Scientist: The target is a YokE-like PH domain-containing protein from Frankiaceae, possibly just one domain: MGAGLFVENPVSVTCFLRGAADAVPPRWSFGVLILDGRTLTWRSFYYCSRNRVTRLPSRLDVEQVREVRGAEKFKIKADLFRIVVCQSTSGRLELGLPALDVPLVRRAIQRDQGESFPVSG

The starting design is an 80-residue minibinder: SEEEEEREELLRMFEEWLRSYLGRYADRRLIPRAIRKFMEMLRRAFRENPGKPPEILFLEVAVEAREAVEDPEKMRRVLQ

A model of the two together, with the target as the first chain:
Amino acid sequence: MGAGLFVENPVSVTCFLRGAADAVPPRWSFGVLILDGRTLTWRSFYYCSRNRVTRLPSRLDVEQVREVRGAEKFKIKADLFRIVVCQSTSGRLELGLPALDVPLVRRAIQRDQGESFPVSG
Amino acid sequence: SEEEEEREELLRMFEEWLRSYLGRYADRRLIPRAIRKFMEMLRRAFRENPGKPPEILFLEVAVEAREAVEDPEKMRRVLQ
């Protein structure tokens, strides 16, 4: 039955990334976002960056979830992806995520902040 | 070559993503066969489309996987 219960693989999500935050590419770049406990890291697809792993800022505030628009559509499929706009202490960044994975990534951001869940009465 | 190394790394990244994705959303019994089929699909896409950006092919096959998870009839066709 569950012989492998003790080993949790990190969750990975296809992710376009751009922003002004430190170490974040300024133009839309394709990669894989890895959710590993409290850490969000992004691995670039570019061949010259095979050792490059970008650790995203530890505190991210989701400001908006929006549709892919304008010239972004030449690179990012609007039917599949949504853009999660985040603010961090080192600047703004945007995550292009499959719509199905947006709630998963938002939960990881909330967990990384260490917030207690509200108790509704 | 560098192009072959990039494709190998992208296949590894795709497999990591695919295992994570199918583990979250797919019927557990279908996962081993689905992995083989979608990996073969991406390899074929690379062979048949050498001029197309490989990240686009990655995303197209990832869309196929997502759609198959959401539609049991499509998954059946992929797996046959």

Where does it sit?

Colleague: Its first and third helices cover target strands bearing S12, V13, T14, F30 and V32, flanked by loop residues such as F45 and L80 and by helical L100 and D101. All structures and outcomes here are computed, so real binding may differ.

Scientist: Binder L10, in helix 1, rests against target F45. Is the L10V variant a gain or a loss?

Colleague: A large predicted gain, making it the reference, the best design so far. V10 still touches F45, and binder F58 adds target V32. The shorter side chain may let the helices settle closer.

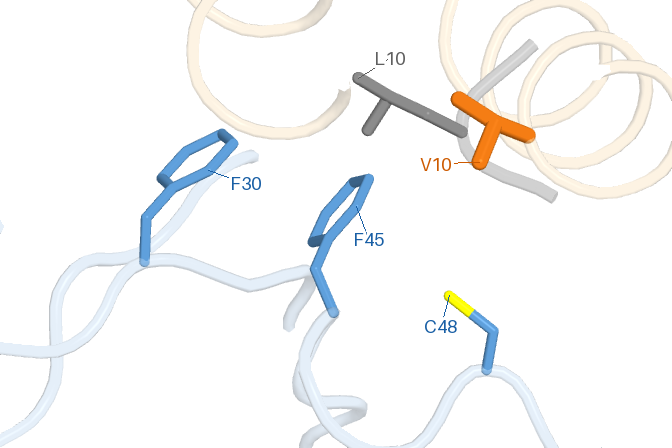
L10V near target F30, F45 and C48, with the old side chain gray, the new orange and target residues blue. Only one of the repeated predictions is pictured each time, with dashes for its possible hydrogen bonds; the discussion ignores those that don't recur across predictions.

Scientist: F58, in helix 3, lies against target F30, V32 and F45. Does F58D reduce affinity?

Colleague: Yes, predicted affinity falls sharply, and no reliable pose emerges. A small, charged aspartate probably cannot replace a ring in that hydrophobic patch.

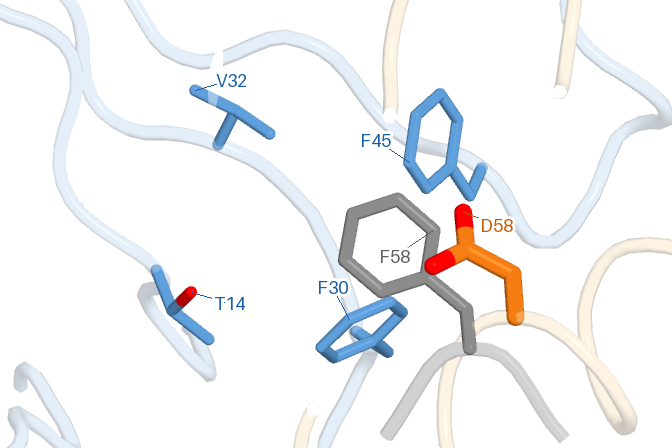
F58D with target T14, F30, V32 and F45.

Scientist: In helix 1, E16 grazes target S12, while W17 covers V13 and T14. Would E16S with W17T bind weaker or stronger than the reference?

Colleague: Weaker, by the prediction. S16 still grazes S12, and T17 touches S12 instead. Binder E6 gains target Y47, but F58 loses V32 and L59 loses F16. I suspect the missing tryptophan bulk, though neither mutation is isolated.

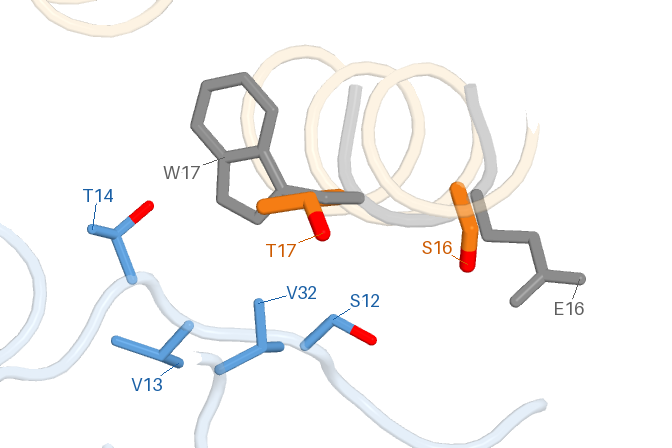
E16S and W17T with target S12, V13, T14 and V32.

Scientist: R24, in helix 1, touches target V11 and L104, hydrogen-bonds to the S12 backbone and salt-bridges D101. Is R24F likely to strengthen binding?

Colleague: No, it is predicted to weaken it greatly, leaving no trustworthy pose. Phenylalanine offers hydrophobic surface but can make neither polar interaction.

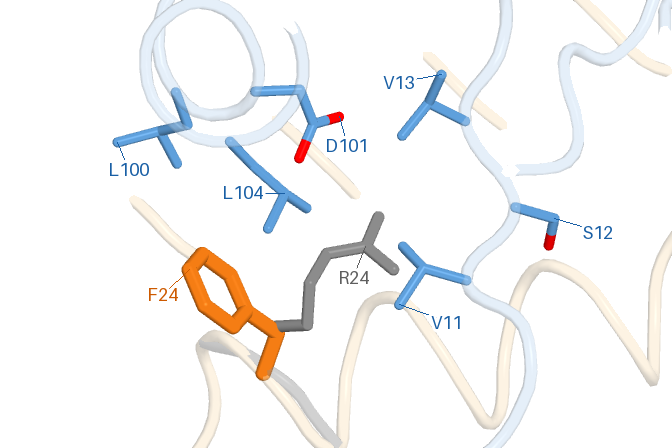
R24F, laid onto the earlier design's pose, with target V11, S12, D101 and L104.

Scientist: Binder S20 hydrogen-bonds to the target's S12 backbone, Y25 touches and hydrogen-bonds to L100 and D101, and E55 meets F45. How do S20L, Y25R and E55V fare together?

Colleague: A large predicted loss, with no dependable placement. Disrupted hydrogen bonds may be responsible, but the three effects cannot be separated.

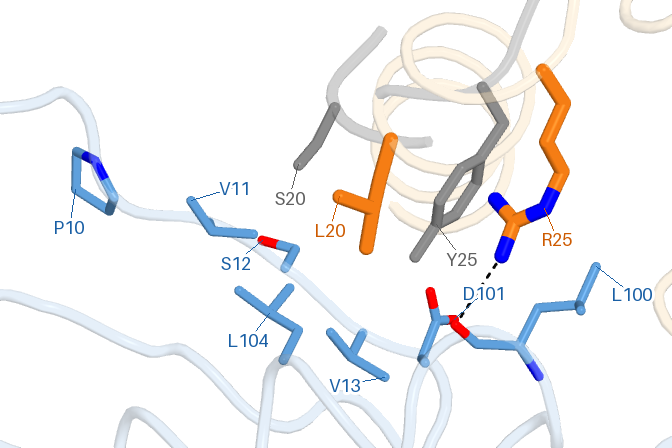
S20L and Y25R with target S12, L100 and D101.

Scientist: Does W17H with Y25I reduce affinity, changing the binder's rings over target V13 and T14 and beside L100 and D101?

Colleague: Yes, steeply in the model, and the binder shifts. H17 touches V13 and hydrogen-bonds to S12 and T14, but I25 finds no lasting partner. Binder R24 loses both polar interactions, and R66 leaves target L80. New hydrogen bonds, from binder Y21 to D101 and E55 to Y46, apparently cannot compensate.

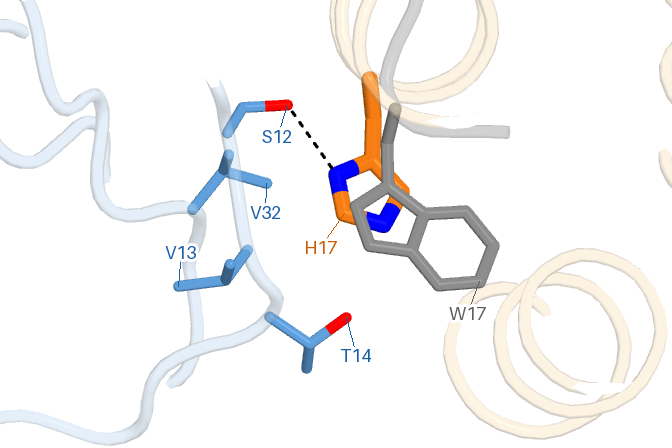
W17H with target S12, V13, T14 and V32.

Scientist: Would S20V alone, replacing the serine bonded to the target's S12 backbone, bind weaker or stronger?

Colleague: Much weaker, the model suggests, with no convincing pose. Valine lacks the hydroxyl and may crowd the strand, as leucine might have earlier.

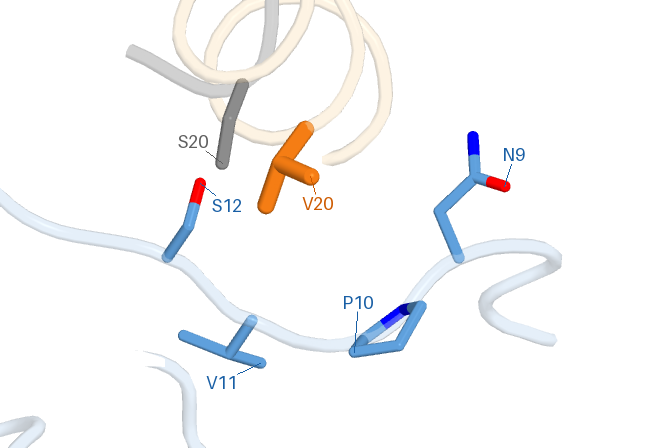
S20V with target N9, P10, V11 and S12.

Scientist: Early in helix 1, E6 brushes target C48, and E9 salt-bridges R43 and R50. Is E6M with E9D likely to strengthen binding?

Colleague: Yes, a predicted improvement, and this becomes the reference. M6 lies against target Y47, while D9 pairs with R52. Methionine suits an aromatic neighbor, but either mutation could be responsible.

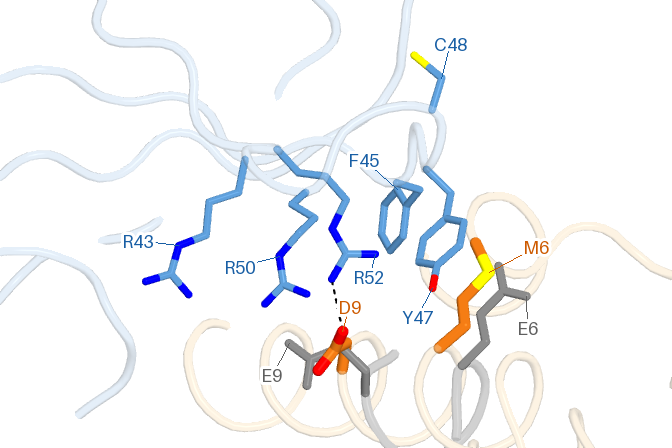
E6M and E9D with target R43, Y47, C48, R50 and R52.

Scientist: Binder R24 links target S12 and D101, and F58 covers F30, V32 and F45. Is R24A with F58V a gain or a loss?

Colleague: A heavy predicted loss, without a credible complex. Alanine cannot make arginine's bonds, and valine is probably too small for the patch, though either might suffice to explain it.

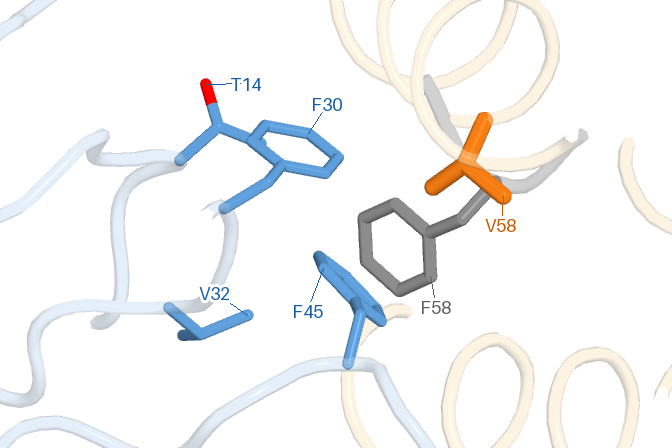
F58V with target T14, F30, V32 and F45.

Scientist: Binder Y25 touches target L100 and hydrogen-bonds to D101. Does Y25F reduce affinity?

Colleague: Yes, computed affinity drops drastically, and the pose becomes uncertain. Only the hydroxyl is removed, which points to its bond with D101.

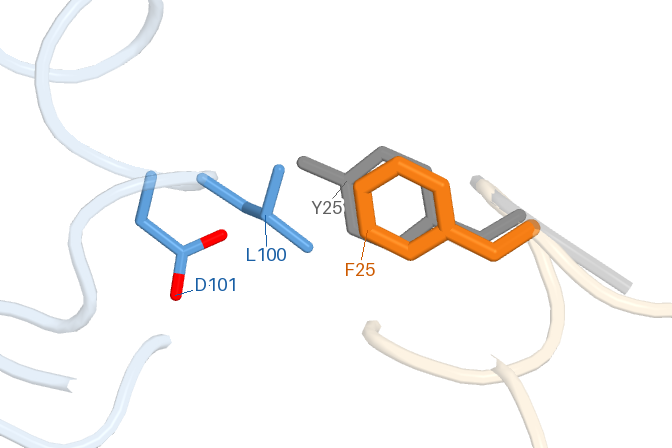
Y25F with target L100 and D101.

Scientist: Binder D9 pairs with target R52. In helix 3, V63 skims L80 and R66 leans on it. Would D9E, V63T and R66I together bind weaker or stronger?

Colleague: Far stronger, as predicted, so all three enter the reference. E9 regains target R43, T63 meets K77, and I66 contacts L80 and P98. Binder Y21 now packs against P98 and D101, and Y25 against D101. Isoleucine plausibly suits that nonpolar spot, but its contribution is not isolated.

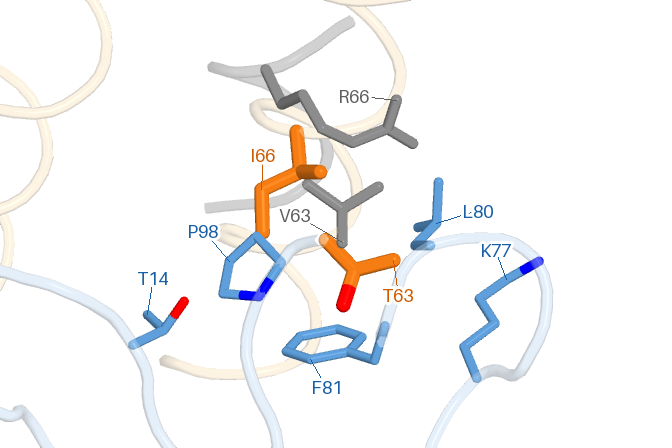
V63T and R66I with target K77, L80, F81 and P98.

Scientist: Binder M13 contacts target R43 and F45, Y21 contacts P98 and D101, and F58 covers its hydrophobic patch. Are M13S, Y21R and F58H together likely to strengthen binding?

Colleague: No, binding is expected to be far weaker, with no secure pose. Three packing residues turn more polar at once, probably sacrificing hydrophobic contact.

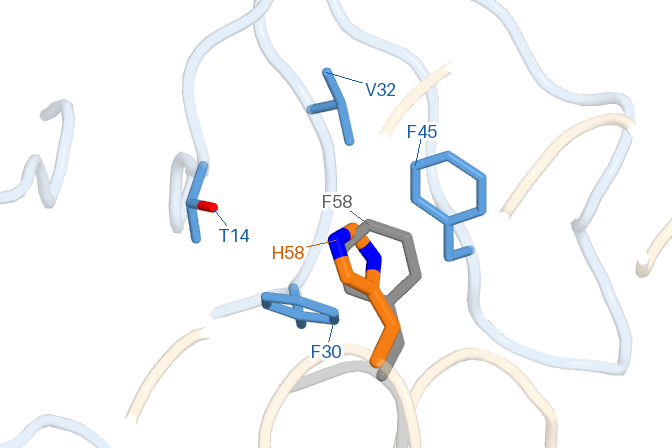
F58H with target T14, F30, V32 and F45.

Scientist: E70, in helix 3, touches target L100. Is E70D a gain or a loss?

Colleague: A wash in the prediction, so the reference stays. The shorter D70 hardly reaches L100, suggesting that contact matters little.

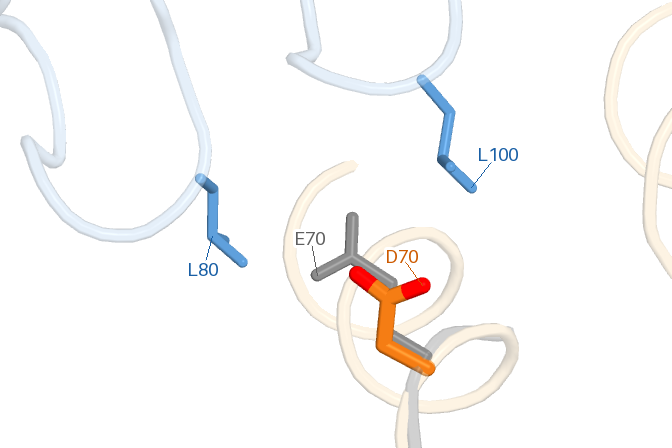
E70D with target L80 and L100.

Scientist: Binder M6 touches target Y47, E15 has no steady partner, and Y25 bonds to D101 and the L100 backbone. Do M6E, E15D and Y25H together reduce affinity?

Colleague: No, predicted affinity holds about steady, and the reference is unchanged. E6 grazes target R52, D15 stays free, and binder R24 loses V11. H25 keeps the L100 packing and the D101 hydrogen bond, perhaps because histidine, unlike phenylalanine or isoleucine, has a donor on its side chain.

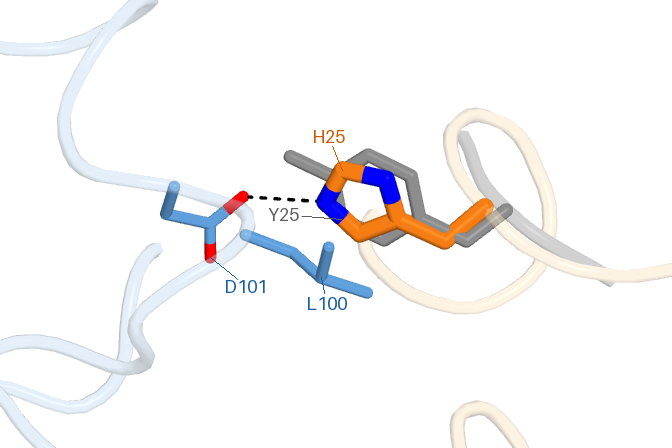
Y25H with target L100 and D101.

Scientist: E67, in helix 3, salt-bridges target K77 and touches L80. Would E67I bind weaker or stronger?

Colleague: Roughly equal in the model, so it is not carried forward. I67 keeps L80 but loses the salt bridge, which seems dispensable.

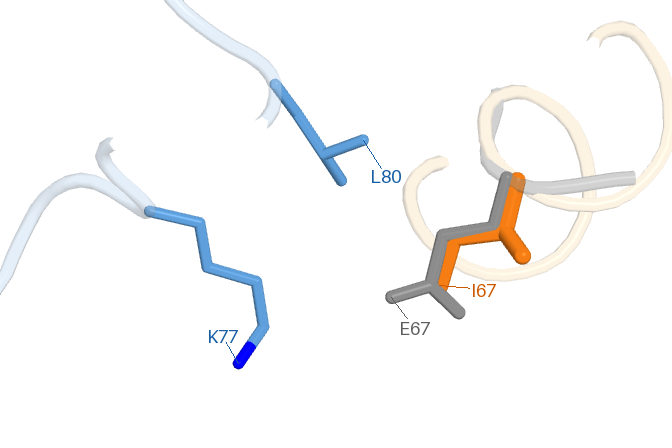
E67I with target K77 and L80.

Scientist: Binder W17 spans target S12, V13 and T14. Is W17R likely to strengthen binding?

Colleague: No, it is predicted to weaken it severely, with no reliable pose. Like threonine and histidine, arginine lacks the broad hydrophobic face that this strand seems to need.

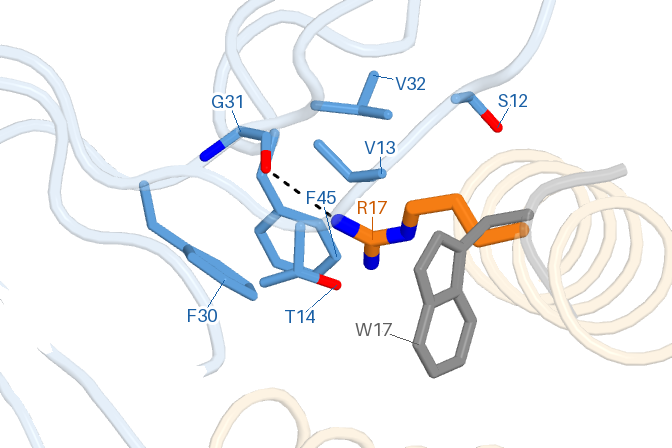
W17R with target S12, V13, T14 and V32.

Scientist: Which design is best overall?

Colleague: The one carrying E6M, L10V, V63T and R66I, with position 9 back at glutamate. It has a confidently modelled interface and is predicted to bind far better than the start: SEEEEMREEVLRMFEEWLRSYLGRYADRRLIPRAIRKFMEMLRRAFRENPGKPPEILFLEVATEAIEAVEDPEKMRRVLQ

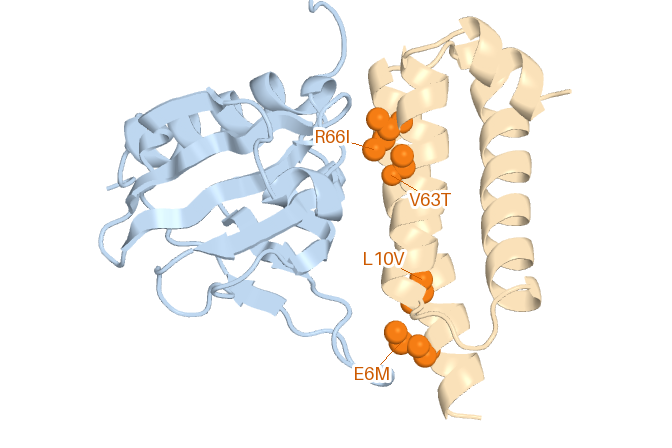
The final complex, with the target pale blue, the binder pale orange and side chains differing from the start as orange spheres.

Scientist: What does this target want from a binder?

Colleague: The predictions favor large aromatics at two binder positions: W17 over target S12 to T14, and F58 on F30, V32 and F45. They also favor a polar network, with small S20 bonding to the target's S12 backbone, R24 linking that backbone to D101, and a ring at 25 that donates a hydrogen bond to D101, tyrosine or possibly histidine.

Valine is preferred to leucine at binder position 10. M6, T63 and I66 belong to the best design, though each arrived alongside other mutations, while positions 67 and 70 appear tolerant. The predictions argue against shrinking or charging 17 and 58, and against purely hydrophobic side chains at 20, 24 and 25.